The site on this ThiS family protein poses a problem of fit more than of charge. Its helices, strands and loops present mostly aliphatic, proline and aromatic side chains, with a few polar groups among them. A nanobody has to cover that uneven surface closely while leaving no buried donor or acceptor without a partner.

The target sequence is MHIRLPGTLLHYVGHSDALIYDAGTVRDALSMLVQEYPPLGLVLLDPTGQVQRFHSLFLNGEQLRNDELDRSAAADDRLEVLTAIAGG

The starting nanobody is QVQLVESGGGLVQAGGSLRLSCVVSGSISGPNVGGWYRQAPGKQRELVAAINSNDRIYYVDSVKGRFTISKDNAKKTVYLQMNSLKPEDTADYFCNLLILGDVPREVWGQGTQVTVSS

Backbone model:
Amino acid sequence: MHIRLPGTLLHYVGHSDALIYDAGTVRDALSMLVQEYPPLGLVLLDPTGQVQRFHSLFLNGEQLRNDELDRSAAADDRLEVLTAIAGG
Amino acid sequence: QVQLVESGGGLVQAGGSLRLSCVVSGSISGPNVGGWYRQAPGKQRELVAAINSNDRIYYVDSVKGRFTISKDNAKKTVYLQMNSLKPEDTADYFCNLLILGDVPREVWGQGTQVTVSS
Repeated sequence: MHIRLPGTLLHYVGHSDALIYDAGTVRDALSMLVQEYPPLGLVLLDPTGQVQRFHSLFLNGEQLRNDELDRSAAADDRLEVLTAIAGG
Repeated sequence: QVQLVESGGGLVQAGGSLRLSCVVSGSISGPNVGGWYRQAPGKQRELVAAINSNDRIYYVDSVKGRFTISKDNAKKTVYLQMNSLKPEDTADYFCNLLILGDVPREVWGQGTQVTVSS
């Protein structure tokens, strides 16, 4: 799975453009990302381990809800994280 | 408009202590992350410690047990207590605030130099 982060979060990953994880689910991919870059956990996840409500996740261009993180992930899947959506 | 002002840097002997302060001016509402970064000459800027608005904390492994991040919401100040300083801690230290509300943005301070002599 390939992960893209919004520009405001790139400092947490040293501006890496190659966030690629061999994960079985979207949740597992996000867990691997946070394990590699632990400070992302402060911005991506709430205290219960859910994605913060001000982020939107798009898997291959389809928006995911927080209850869809256990969907199967494949090597060619693309997950985009977008922050700061209208309505605040 | 939000601005950050660091203070507390200086020259200290190895084994010594310093306390960095980052005073936030302006209004902050909503989720945010305060952090301290450092950059030594010829190196990339590195996150040292961070604290979010829910008081969750991160430290880079090289400073765990020696540095403590804290905040005082009434004074709008983020602190970095640095104990048991080593020459490898020598760097320019920058305060950062990541604001995650309606329009996410990042604010940086001007930096404060820490020099640890052997």

All structures and binding effects here are computed predictions, and none is an experimental finding. Numbering runs sequentially along each chain, not by an antibody scheme, and residues belong to the binder unless marked as the target's.

At the start, P31 and V33 of CDR1 rest on target F54 and V43. In CDR2, N52 hydrogen-bonds to the backbone of target L42, R56 to that of target G41 and L45, and Y58 covers target P38, P39 and L42. CDR3 sets L98 against target Y12, L100 against target V43 and F54, and P104 against target T83 and A84, while E106 hydrogen-bonds to target H11. Framework residues L47 and W108 also make contact. Each candidate is built from the best design so far, the incumbent, and compared with it.

## Candidate 1

N54Y, Y58H and P104L together are predicted to be binding-neutral. The pose shifts: Y54 settles on target P47, and L104 reaches target V43 and F54 while its backbone pairs with target A84 and A86. However, H58 keeps only target P39, and N52 and E106 lose their hydrogen bonds. Gains and losses seem to cancel, and the starting design stays.

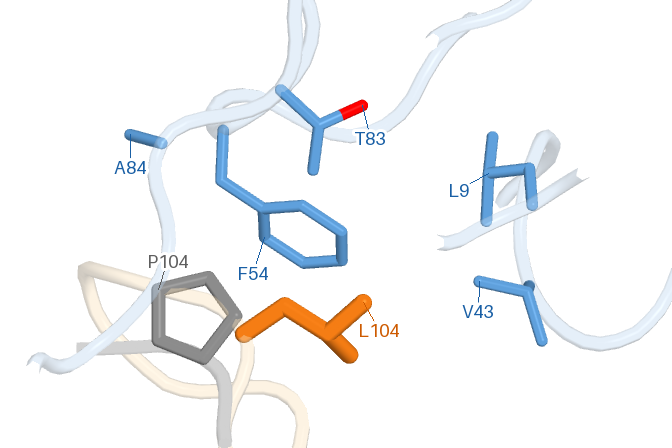
P104L near target V43, F54, T83 and A84, with the old binder laid onto the new pose, the old side chain gray, the new one orange and target residues blue. Each close-up shows one of several predicted models, with close polar atoms joined by dashes; only those that persist from model to model count as bonds in the text.

## Candidate 2

Introducing V33T, V103G and P104L lowers predicted affinity. The complex has no reliable pose, so there are no new contacts to read. Threonine may put an unwelcome hydroxyl beside target V43, and glycine may loosen CDR3.

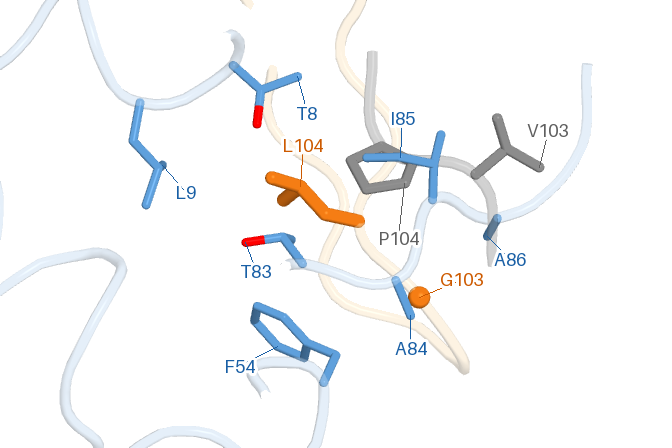
P104L and V103G beside target F54 and T83 through A86.

## Candidate 3

The model says A50G, I51F, R56H and D102N weaken the interface. It cannot place this binder with confidence. Of the old residues, only R56 was firmly engaged, and histidine is probably too short for its bonds to the target backbone, though the other mutations may matter too.

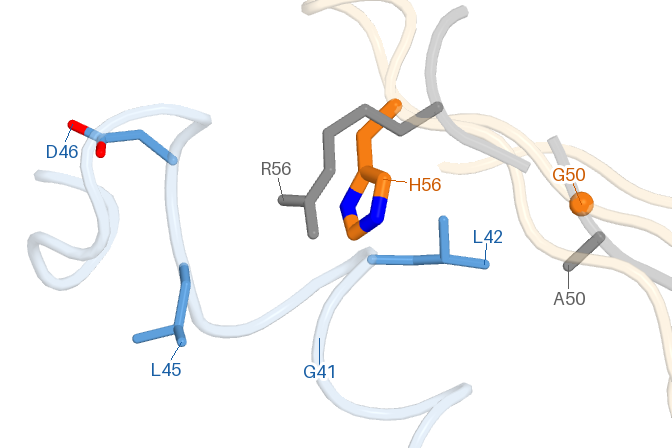
R56H and A50G with target G41, L42, L45 and D46.

## Candidate 4

A50V, Y58W and L100F are a predicted gain for binding. A50 only grazed target L42, whereas V50 meets target Y12. W58 lies over target P38 and P39, and F100 keeps target V43 and F54 while adding T83. Larger hydrophobic side chains appear to fill this surface better, even though E106 loses its bond to target H11. No single mutation can take the credit, and all three go forward.

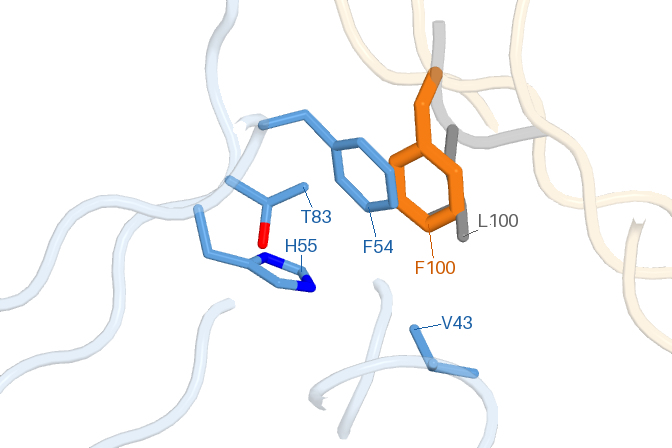
L100F among target V43, F54, H55 and T83.

## Candidate 5

Adding P31F, I57V and D102I decreases computed affinity. F31 fails to hold the contact that proline made with target F54, and I102 loses the backbone hydrogen bond that D102 makes to target A86 in the incumbent. V50 also leaves target Y12. New contacts with target H55 and H11 apparently do not compensate.

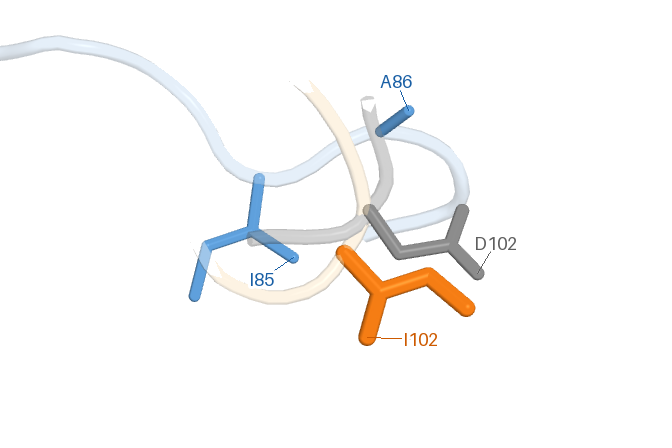
D102I next to target I85 and A86.

## Candidate 6

In the model, N52R, R56S and G101S weaken the interface. The longer R52 bonds to the backbone of target L45 instead of L42, S56 largely gives up arginine's contact with target L42, and S101 finds no steady partner. P31, V50 and F100 each lose a contact, which suggests that the cost spreads beyond the mutated positions, despite some gains in CDR3.

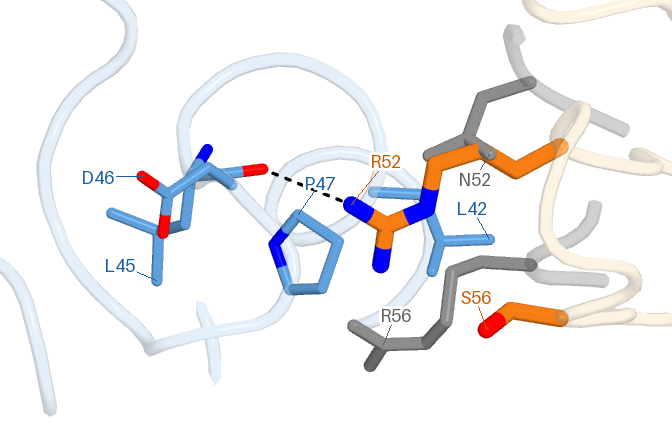
N52R and R56S with target L42, L45, D46 and P47.

## Candidate 7

N54L, R56N, F100L and G101L are a large predicted loss. L54 touches target P47 as asparagine did, and L101 stays unengaged, so neither leucine gains a partner. Meanwhile N56 withdraws from target L42 and L100 falls short of target T83. Shortening these two side chains may explain part of the drop.

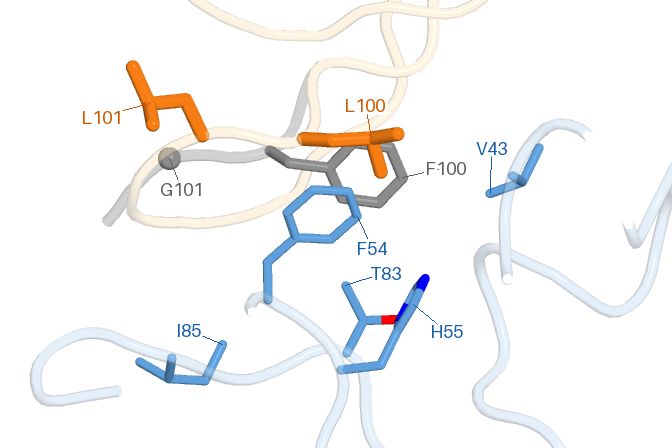
F100L and G101L with target V43, F54, H55, T83 and I85.

## Candidate 8

Introducing D102Y leaves predicted affinity about where it was. The backbone bond to target A86 disappears, and the tyrosine only brushes target I85 and A86. That bond seems to be worth little, so it probably does not explain candidate 5 either. The incumbent stays.

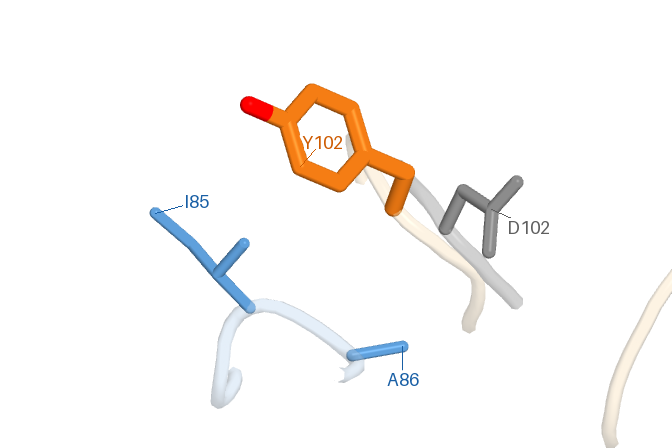
D102Y beside target I85 and A86.

## Candidate 9

The model has R56F, L98N and D102R weakening the interface severely. No trustworthy pose emerges. Putting an amide where L98 lay against target Y12 could be costly, since an amide must shed water to be buried, but its effect cannot be separated from the others.

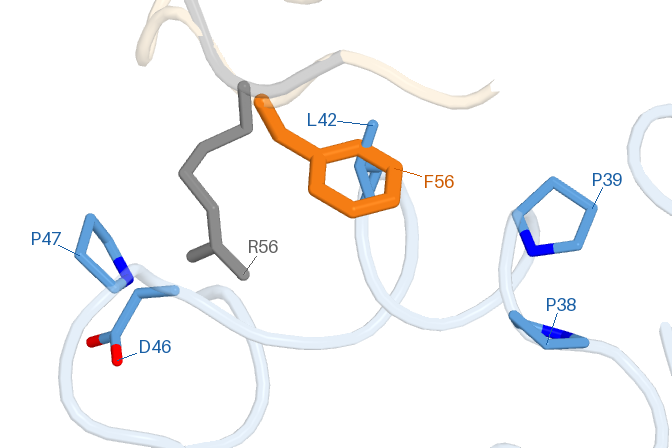
R56F near target P38, P39, L42 and P47, with the variant laid onto the earlier design's pose.

## Candidate 10

P31Y is a computed gain for binding. Proline touched only target F54. Tyrosine keeps that contact, lies against target Q52, and hydrogen-bonds to both Q52 and the backbone of target L42. A ring tipped with a hydroxyl seems well suited to this boundary between apolar and polar surface, and the phenylalanine of candidate 5, which lacks the hydroxyl, found no hold. Elsewhere, Q44 engages target H15 and F100 reaches target H55. Y31 joins the incumbent.

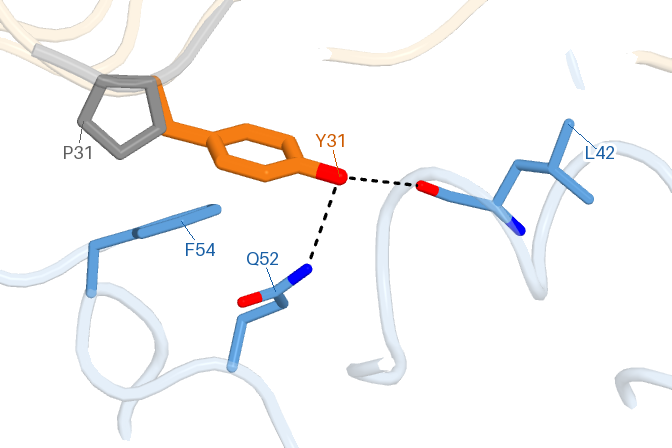
P31Y with target L42, Q52 and F54.

## Candidate 11

Introducing R56P, I57L and G101D sharply decreases predicted affinity. Locally little changes: P56 still meets target L42, L57 remains marginal, and D101 loses only a faint touch on target A86. Farther off, Y31 and Q44 lose their bonds to target Q52 and H15, and F100 leaves target H55. Proline may strain CDR2, but the contacts hardly account for so large a loss.

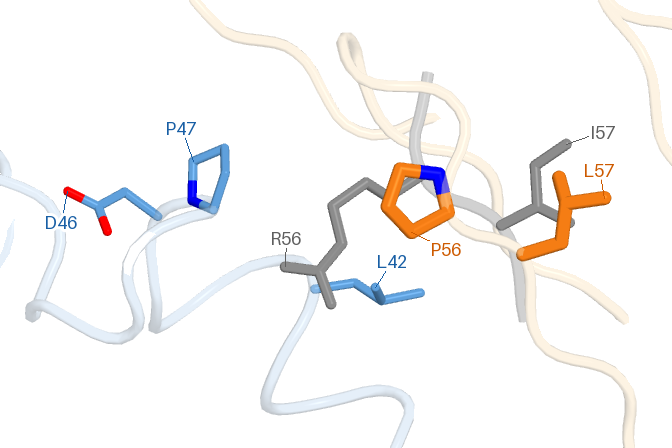
R56P and I57L near target L42, D46 and P47.

## Candidate 12

The model says Y31R, L98T and P104E greatly weaken the interface. R31 keeps target F54 but forfeits tyrosine's hydrogen bonds and brings its positive charge close to target R53. T98 bonds to target H11 and Y12, and E104 to target T8 and T83. Those new bonds do not rescue the design, plausibly because they merely replace bonds to water.

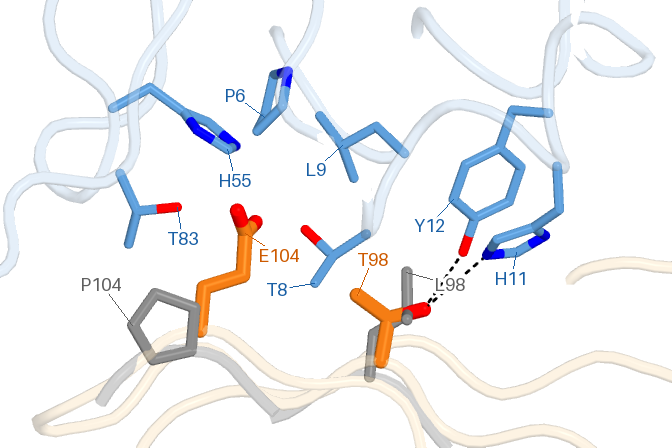
P104E and L98T with target T8, H11, Y12 and T83.

## Candidate 13

Y31P, F100L and P104I come out binding-neutral in the prediction. The two reversions remove the Y31 hydrogen bonds and leave position 100 touching only target F54. I104, however, trades target T83 for T8, L9 and L82. Since Y31 helped on its own, this new hydrophobic packing may be offsetting a loss. None of the three is kept.

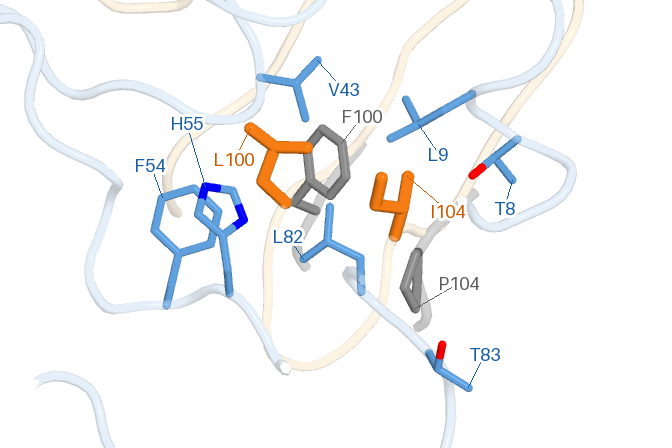
F100L and P104I with target T8, L9, F54, L82 and T83.

## Candidate 14

With Y31L, R56H and D102T, computed affinity falls steeply. L31 retains target F54, but its side chain cannot hydrogen-bond to target Q52 or L42. H56 adds target P47 and T102 meets target G87, without making up the difference. Losing tyrosine probably contributes, though candidate 13 shows that its loss can be absorbed in other company.

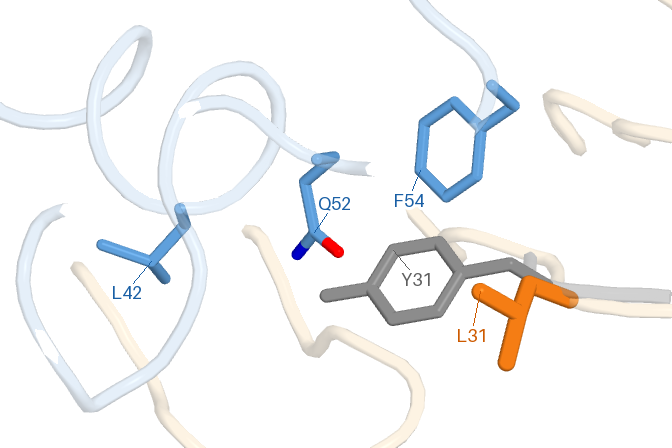
Y31L with target L42, Q52 and F54.

## Candidate 15

According to the model, D102G leaves the interface about as strong as before. Where aspartate skimmed target I85 and A86, glycine restores the backbone bond to A86, and E106 regains its bond to target H11. As in candidate 8, this backbone pairing seems to count for little, and the mutation is not retained.

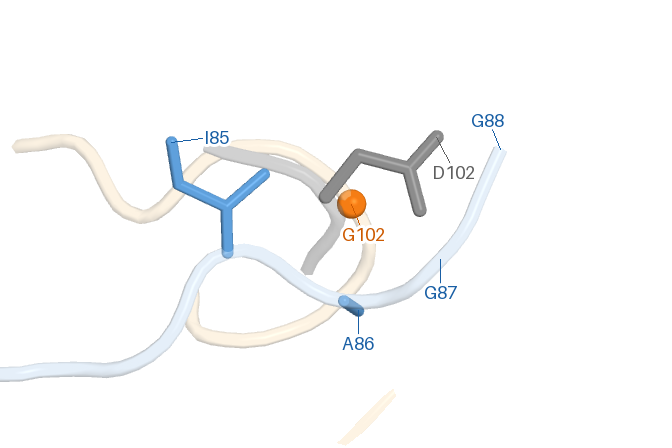
D102G along target I85 through G88.

## Candidate 16

I57V is predicted to be neutral. Either side chain only grazes target L42, so removing one carbon changes almost nothing the target encounters. The incumbent stands.

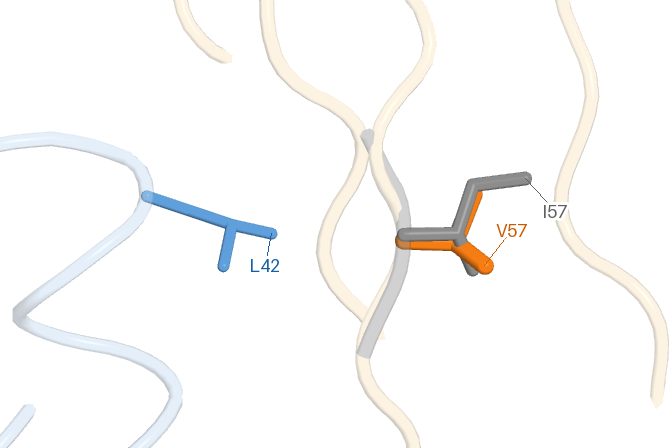
I57V beside target L42.

## Candidate 17

Introducing I57W, L98V, G101P and D102S raises predicted affinity. P101 now rests on target A86, but W57 remains peripheral, V98 draws back from target Y12, and S102 has no lasting contact. Among unmutated residues, V33 picks up target Y12 and R105 settles on target T8 and T83, while P104 releases target T83 and Q44 releases target H15. Proline may stiffen CDR3 in a useful shape, although nothing isolates its effect. All four mutations go forward.

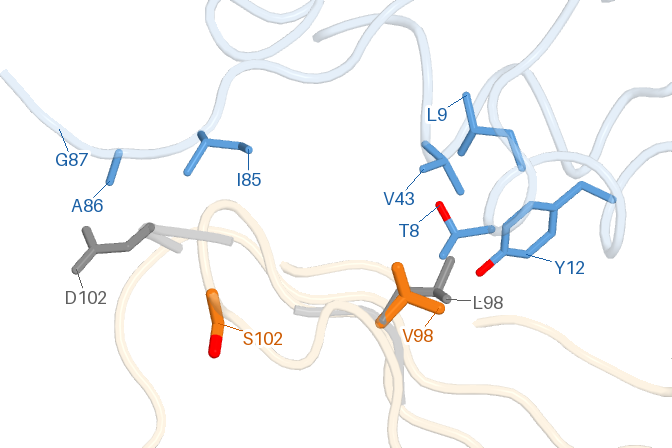
L98V and D102S with target Y12, V43, I85 and A86.

## Candidate 18

The model says W58H weakens the interface greatly. Histidine still touches target P38 and P39, but L47 loses target Y12, and V50 loses both target Y12 and L42. The broad indole thus appears to support a whole hydrophobic cluster. Histidine was tolerated in candidate 1, but there it replaced tyrosine, came with other mutations and had no V50 nearby.

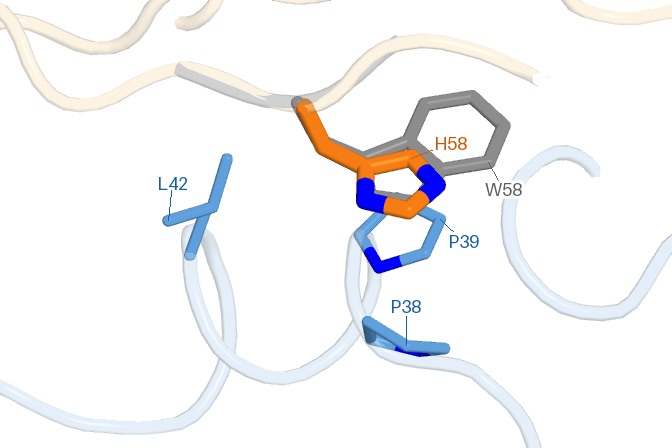
W58H with target P38, P39 and L42.

## Candidate 19

Y31H, V50N and R105H are a large computed loss. The pose is too uncertain to interpret, but each mutation replaces a well-engaged residue: Y31 at target L42, Q52 and F54, V50 at target Y12 and L42, and R105 at target T8, T83 and the A84 backbone. Any or all could be responsible.

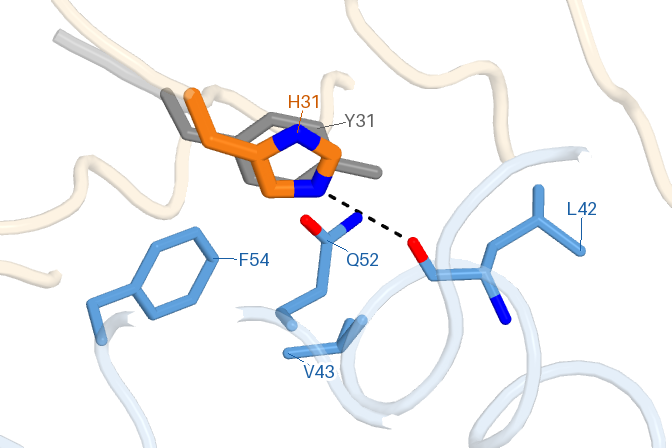
Y31H with target L42, V43, Q52 and F54.

## The resulting design

Candidate 17 is the best overall and is predicted to bind far better than the start. It carries P31Y, A50V, I57W, Y58W, L98V, L100F, G101P and D102S.

Its sequence is QVQLVESGGGLVQAGGSLRLSCVVSGSISGYNVGGWYRQAPGKQRELVAVINSNDRWWYVDSVKGRFTISKDNAKKTVYLQMNSLKPEDTADYFCNLVIFPSVPREVWGQGTQVTVSS

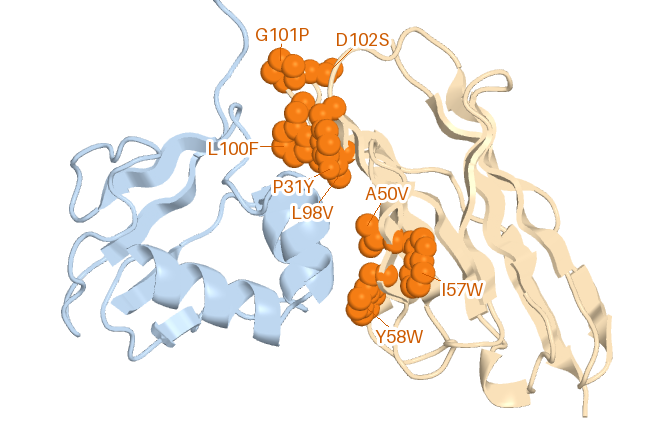
The whole final complex, with the target pale blue, the binder pale orange and the side chains that differ from the start as orange spheres.

## What this target wants

The predictions favor three aromatic anchors: tyrosine at 31 to meet target F54 and bond to target Q52 and the L42 backbone, tryptophan at 58 over target P38 and P39, and phenylalanine at 100 among target V43, F54, H55 and T83. Single mutations support the first two, while the third rests on combinations. Around them, the favored design uses aliphatic V33, L47 and V50 at target Y12, N52 to bond to the target L42 backbone, and Y37, E106 and W108 at target H11. P101 and R105 hold the target's C-terminal stretch.

Positions 57 and 102 look tolerant. R56 is best kept, since every candidate that replaced it did worse, though it was never changed alone. The predictions argue against shrinking W58 or giving up the Y31 hydrogen bonds without compensation. More tentatively, they disfavor positive charge at 31 and polar side chains at 33, 50 or 98, where close apolar fit seems to matter more than added hydrogen bonds.